Side-chain replacements in a minibinder against a cupin domain-containing protein

Our target was a cupin domain-containing protein from Actinomycetota, possibly just one domain of it: MTIHAPTDPLSIALPPLVVGRYRSPDGRAEVALRSSVWLDGAWWSCIDRTFQAGAGFLVPHRHAHTDEVHLVRDGAVRYLLRGRVRTAHSGDVIVVPAGTVHADPWATKDGPATVTSLLSPAAREWIDFGVRLGEATRRGQLASSGQPPLPVVMRIVHETGADVLAPGLPAALQRRVAIPALAAIGRLFWKES

Our starting design was a minibinder of 86 residues: GLDQKITKEDIRKKRKIFAGMGLSPEKQEFLFEVIRTYANMFKGNVKKYKRLLAKSSDKDVRDFAEENISWYSKDANMLTNLLKQV

Folding the sequences together gives this model.
Amino acid sequence: MTIHAPTDPLSIALPPLVVGRYRSPDGRAEVALRSSVWLDGAWWSCIDRTFQAGAGFLVPHRHAHTDEVHLVRDGAVRYLLRGRVRTAHSGDVIVVPAGTVHADPWATKDGPATVTSLLSPAAREWIDFGVRLGEATRRGQLASSGQPPLPVVMRIVHETGADVLAPGLPAALQRRVAIPALAAIGRLFWKES
Amino acid sequence: GLDQKITKEDIRKKRKIFAGMGLSPEKQEFLFEVIRTYANMFKGNVKKYKRLLAKSSDKDVRDFAEENISWYSKDANMLTNLLKQV
């Protein structure tokens, strides 16, 4: 197993430093980008998520070389993993190995939820990606679903180097060909003023 | 509509849309091929999530499927519109 999951996920103290934030356009979902955390001999990028009931970012994707661990701190969430929608509750740990198609947890309609997401290896790119996504959201560069269109996301991926891939196509094809092309389309049709 | 794939001939008809952007004909054709590939993939995803919606009674699964149907439909239409000359 290539993932170094923490042994007691609810005991992990959140790093006090927040280096970026963004919120959904309706304000029902918030992400705090925190400084990295040292766990079990490795640095992890740390993303703290706060959702009102039913809120979240429900976009299927994958990572070529980044493992994710989601610690459900409060409430109940749904998530997509390998084509199945699953449920997790406070105290549960969701493990998403690199390469796995998933959608990040979102709060059930029964109530709010909080999640700490840990990403290995730790990377500055996760902060840069989140900040740039927040900027695009504030500029209104959104599909009617409230999420940025694919070319906008791929512009941000290309420019930050974040390990984010669309599902369904080989990683090498995306990194070498599709992401740069979609990023160029994103720059042509969605300006960054 | 969404149940029909965009063909290579459709791409060739649309190559004028980028002519005024200073891109070489080869780069324009390449970008159109990328757009076509993702538009068709997103149309396939719409069908996938319609099947998920049809077979699930779980409200959260149904809401997830409806969100993805909406998202993929709108992005497929947006990508398709980038290929059109109007």

Let's begin with the site. The binder's first two helices lay against a largely hydrophobic, helical stretch of the target, from V177 to F189. Its third helix ran from the target's charged R78 and K109, past a pocket lined by L58, L80, V85 and W106, to L150, P151 and W190. All the structures and outcomes here were computed, so treat them as plausible predictions that no experiment has checked. Each variant was built on the best design so far, which I'll call the reference, and compared with it.

We start with E67P, in the binder's third helix, where the glutamate only grazed the target's L58 and Q147. This replacement made for a worse predicted binder. No reliable bound structure emerged, perhaps because proline, lacking a backbone amide hydrogen, disturbed the helix.

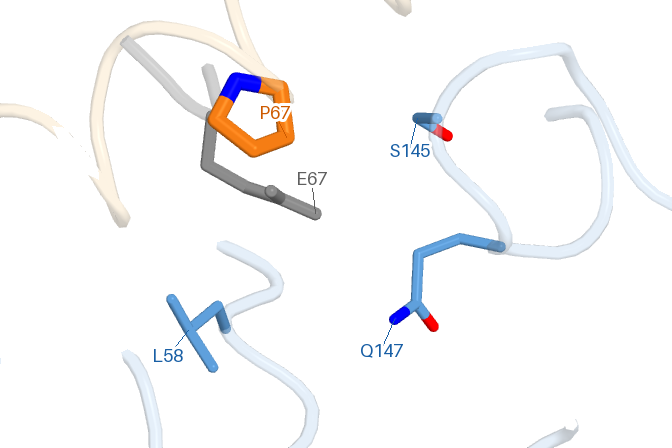
E67P is shown with the old side chain in gray, the new in orange, and target residues L58, S145 and Q147 in blue. The close-ups each come from a single predicted structure, whose polar contacts are dashed; the text goes by what most predictions agree on, which may be fewer bonds.

Next came Y38A, in the second helix, where the tyrosine rested against the target's L150, L169, A178 and L182. With alanine swapped in, predicted binding ended up far weaker. Again the binder could not be placed with confidence. A lone methyl group was probably too small to cover this hydrophobic patch.

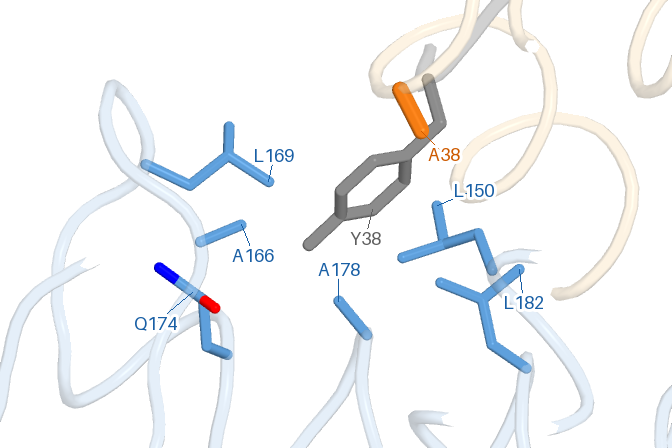
Y38A is shown with target residues L150, L169, A178 and L182.

D75N changed a third-helix aspartate that hydrogen-bonded to the backbone of the target's L150. This variant was predicted to bind far more tightly, and it became the reference. The asparagine kept the hydrogen bond and also packed against L150. The whole pose shifted, bringing the binder's D60 to the target's T108 and the backbone of K109, while the binder's F18 left the target's F189. A likely reason for the gain is that a neutral amide costs less to bury beside a leucine than a charged carboxylate does.

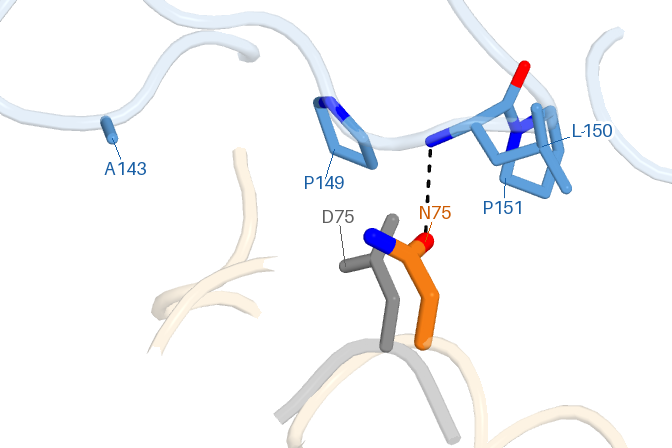
D75N is shown with target residues P149, L150 and P151.

Back in the second helix, I35L altered a side chain that leaned on the target's I185. Against the target, it made for an essentially unchanged binder in the predictions, so isoleucine stayed. The leucine touched the target's L182 instead, apparently trading one hydrophobic contact for a comparable one.

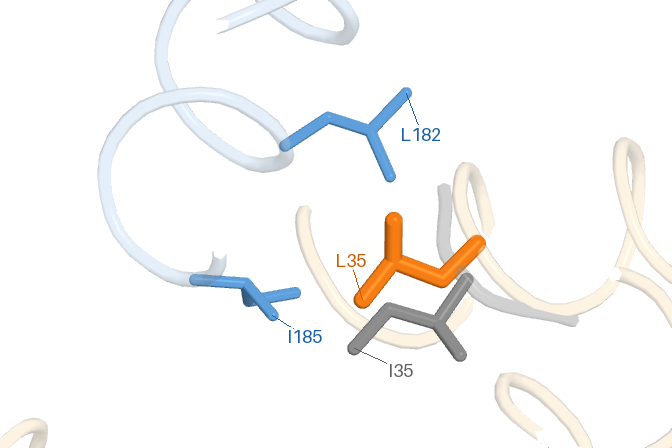
I35L is shown with target residues L182 and I185.

Now consider F64L, in the third helix, where the ring sat among the target's L58, L80, V85 and W106. With leucine there, the design came out a far weaker predicted binder. Leucine still met L58 and W106 but no longer reached L80 or V85, and the binder's D60 lost its salt bridge to the target's R78. The smaller side chain presumably left the pocket partly empty.

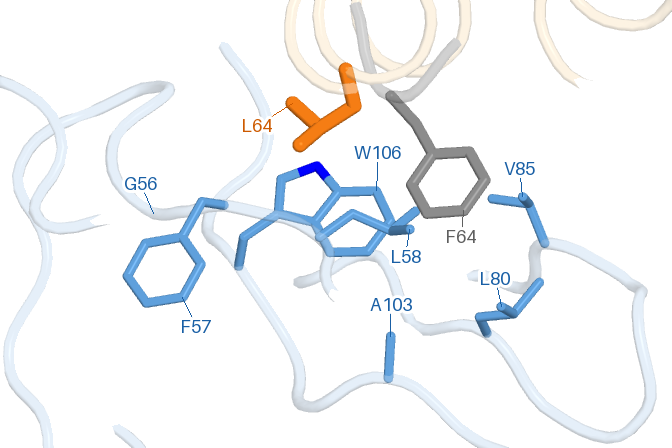
F64L is shown with target residues L58, L80, V85 and W106.

Further along that helix, M78F replaced a methionine that, in the reference, touched only the target's P151. This variant was expected to bind more tightly, and it was carried forward alongside D75N. The phenylalanine held on to P151 and added the target's I185, F189 and W190. Its broad ring seemed to bridge hydrophobic surfaces that the slender, flexible methionine had not spanned.

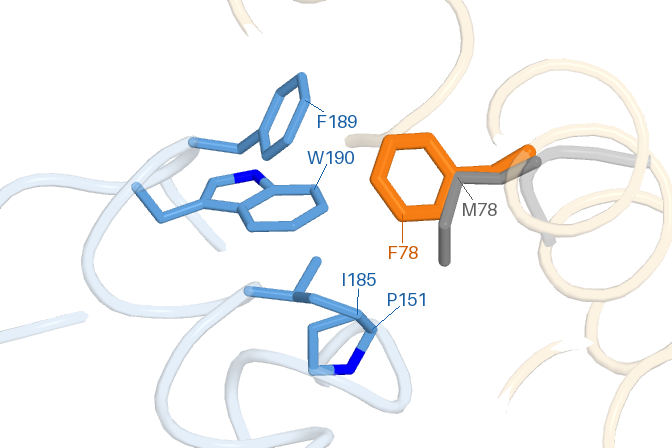
M78F is shown with target residues P151, I185, F189 and W190.

L23F lay in the loop between the binder's first two helices, where leucine had no lasting contact with the target. It left predicted binding about the same and was not kept. The phenylalanine found no steady partner either. Elsewhere, the binder's Q4 and D10 met the target's F189, and its K13 met the target's L188, without evident benefit.

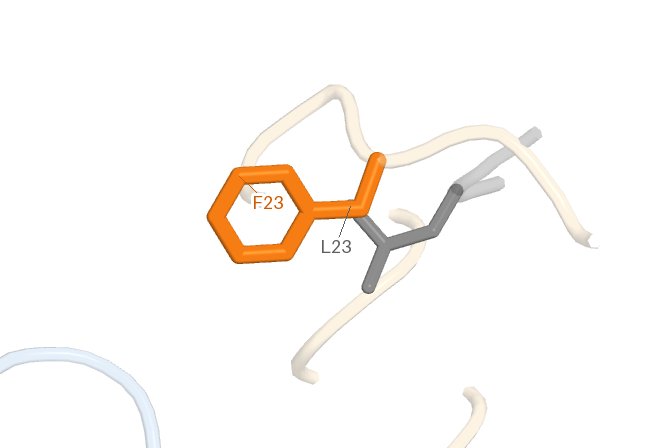
L23F is shown with the old binder laid onto the new pose and no target residue near enough to draw.

With E67Y we return to the binder's glutamate at 67, which by now touched the target's L58 and hydrogen-bonded to S145. With tyrosine swapped in, the design was modelled as binding much like the reference, which stayed. Yet the tyrosine lay against the target's F57, L58, V59, S145 and Q147, hydrogen-bonding to the last two. The contacts alone do not explain why this brought no gain.

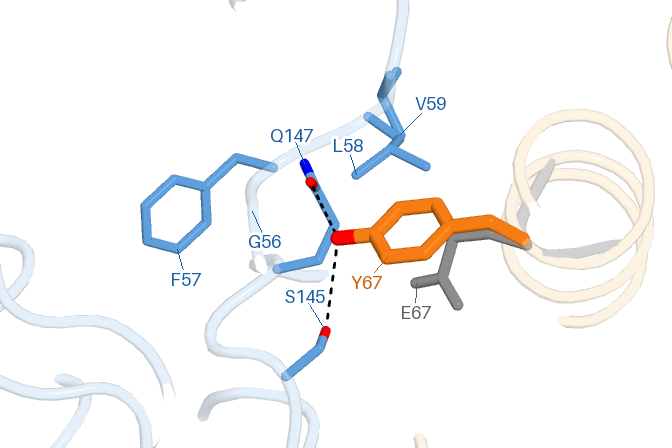
E67Y is shown with target residues F57, L58, V59, S145 and Q147.

D60K reversed a charge near the start of the third helix. The aspartate had formed a salt bridge with the target's R78, touched T108 and hydrogen-bonded to the backbone of K109. This variant was predicted to bind far less tightly than the reference. The lysine still touched R78 and T108 and paired with the target's D110, but the original salt bridge and hydrogen bond were gone. A positive charge close to R78 and K109 may have been repelled.

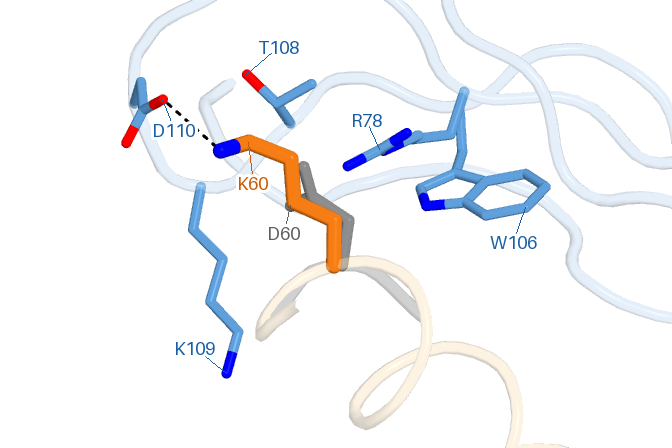
D60K is shown with target residues R78, T108, K109 and D110.

Next door, K59E reversed the charge of a binder lysine that lay against the target's K109 and formed a salt bridge with D110. It made for no real change in computed binding, and lysine stayed. The glutamate touched K109 without the bridge to D110, suggesting that this pairing had contributed little.

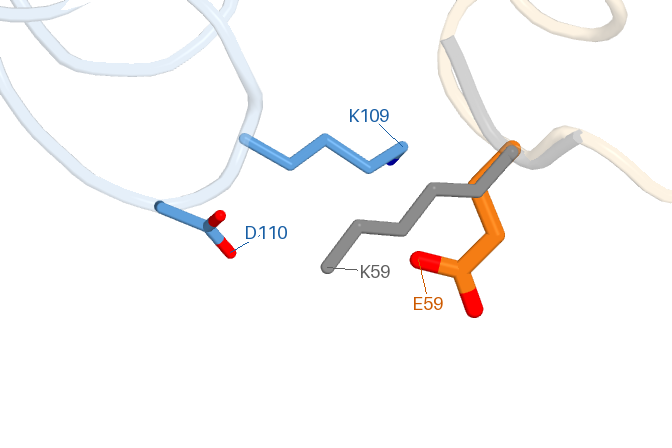
K59E is shown with target residues K109 and D110.

F64I revisited the binder's phenylalanine at 64, then in contact with the target's L58, P60, L80, V85 and W106. With isoleucine in its place, predicted binding ended up far weaker. Just as with leucine, only L58 and W106 remained in contact. Both aliphatic replacements fell short of the strand residues L80 and V85, so the pocket probably needed the reach and flat face of the ring.

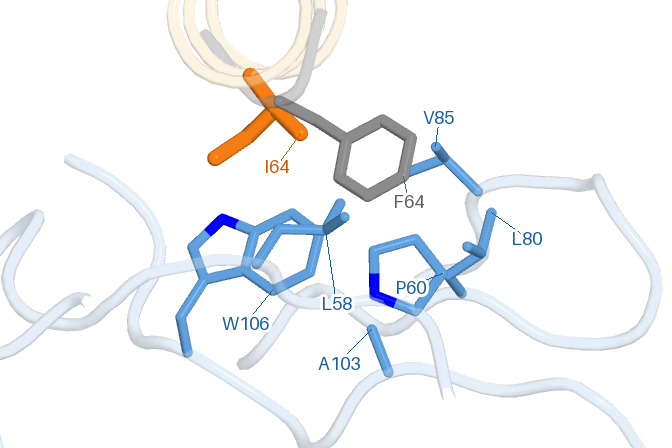
F64I is shown with target residues L58, P60, L80, V85 and W106.

Over in the first helix, K14L replaced a lysine that rested on the target's L188 and F189, near its K191. This variant was predicted to bind far more tightly, and K14L joined D75N and M78F in the reference. The leucine settled against the target's A184, I185 and L188, while the binder's Q4, D10 and K13 picked up contacts nearby. Those same side contacts had appeared with L23F to no effect, so the gain more likely came from matching a hydrophobic surface and removing a repulsion between lysines.

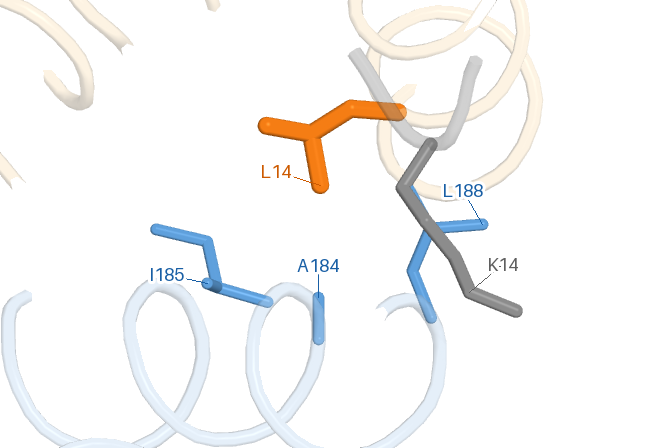
K14L is shown with target residues A184, I185 and L188, with the old binder laid onto the new pose.

Then came D60A, at the binder aspartate that paired with the target's R78 and also engaged T108 and the backbone of K109. It made for a roughly unchanged predicted binder, and aspartate stayed. The alanine merely touched R78. Since the salt bridge appeared dispensable, the earlier trouble with lysine probably came from its added charge or bulk, although the reference had changed in between.

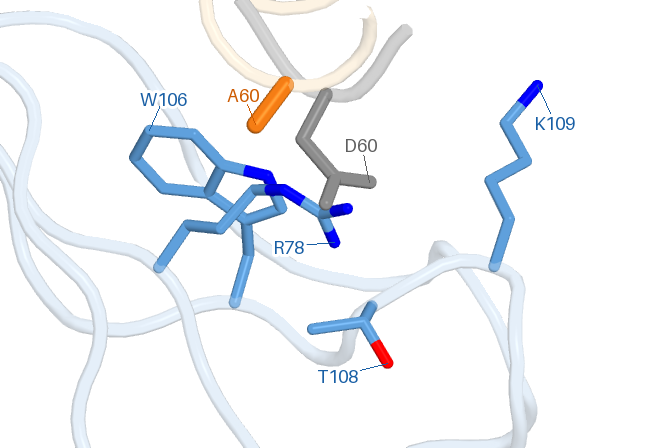
D60A is shown with target residues R78, T108 and K109.

Y38I replaced the binder tyrosine that covered the target's L150, L169, A178 and L182 and now hydrogen-bonded to Q174. With isoleucine swapped in, expected binding ended up about level with the reference, which kept its tyrosine. Isoleucine retained only L169. Perhaps a medium-sized hydrophobic side chain sufficed where alanine had not, though the replacements adopted since then may also have cushioned the loss.

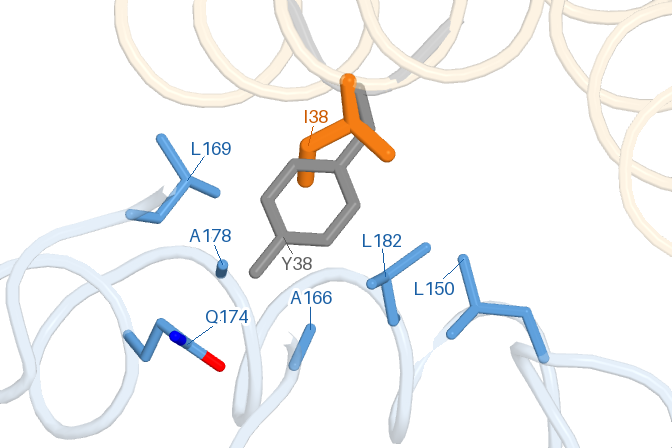
Y38I is shown with target residues L150, L169, Q174, A178 and L182.

Also in the second helix, L31A shortened a leucine that lay on the target's V177 and A181. Taken alone, this replacement was predicted to leave binding about as tight as before, and it was not adopted. The alanine only brushed those residues, while the binder's F30 gained contact with the target's L173, which may have compensated.

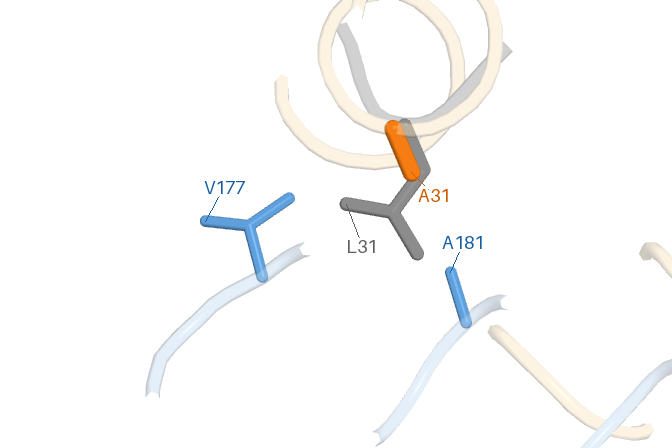
L31A is shown with target residues V177 and A181.

K59D changed the third-helix lysine that by this point only skimmed the target's K109. It made for much the same predicted binder, so the reference stood. The aspartate packed against K109 but formed no salt bridge. Together with K59E, this suggested that charge mattered little at this position.

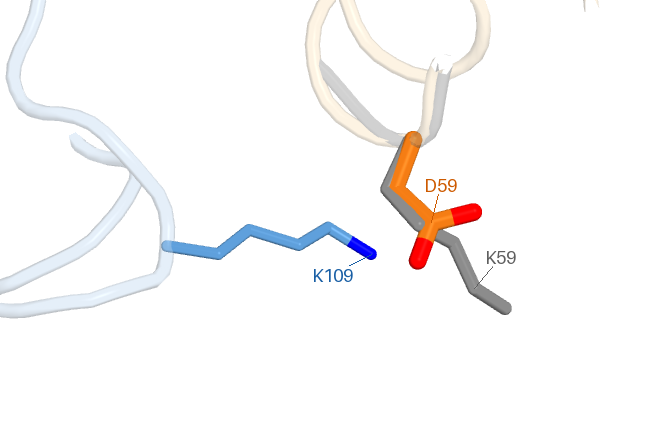
K59D is shown with target residue K109.

In the first helix, D10Y replaced an aspartate that touched the target's F189. With tyrosine there, the design was computed to bind about like the reference, and aspartate stayed. The ring reached the target's L188 as well as F189, while the binder's M21 lost touch with the target's P180, so small gains and losses may have cancelled.

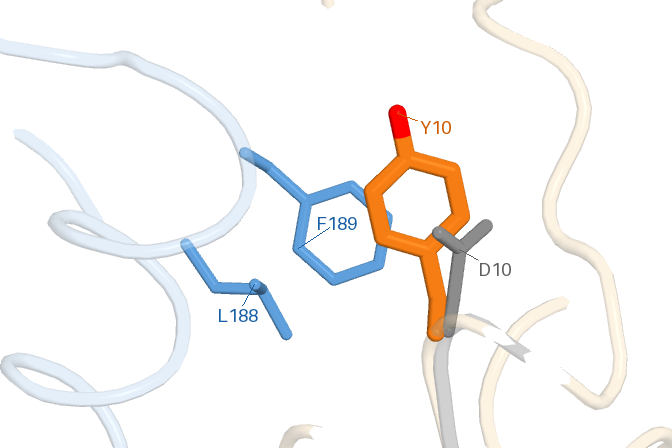
D10Y is shown with target residues L188 and F189.

The best design overall therefore carried K14L, D75N and M78F. It had a confidently modelled interface and was predicted to bind far better than the start. Here is its sequence: GLDQKITKEDIRKLRKIFAGMGLSPEKQEFLFEVIRTYANMFKGNVKKYKRLLAKSSDKDVRDFAEENISWYSKNANFLTNLLKQV

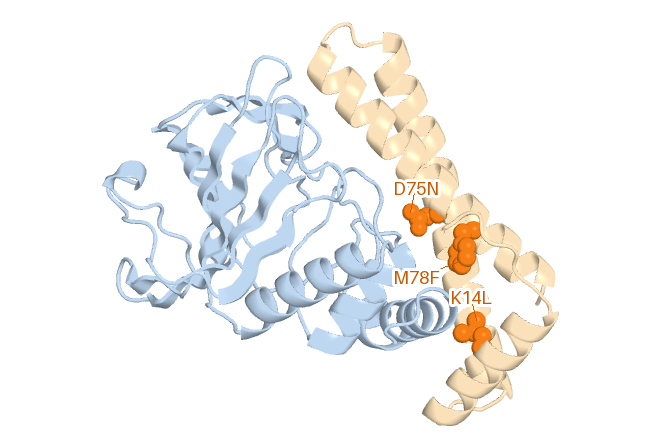
The final complex is shown with the target in pale blue, the binder in pale orange, and the K14L, D75N and M78F side chains as orange spheres.

So what does this target want from a binder? The predictions favored hydrophobic side chains against its surface from A184 to W190, with leucine at binder position 14 and phenylalanine at 78. They favored a neutral hydrogen-bonding partner, asparagine at binder position 75, for the backbone of the target's L150. At binder position 64 they favored an aromatic ring able to reach the target's L80 and V85, and at binder position 38 a substantial side chain, tyrosine or isoleucine, against the target's L169.

On the binder, they argued against lysine at 14 or 60, aspartate at 75, leucine or isoleucine at 64, alanine at 38 and proline at 67. They were largely indifferent to the replacements tried at 10, 23, 31, 35 and 59, and to tyrosine at 67. Extra contacts alone did not raise predicted affinity, which seemed to depend more on filling the hydrophobic patches and keeping charge away from them.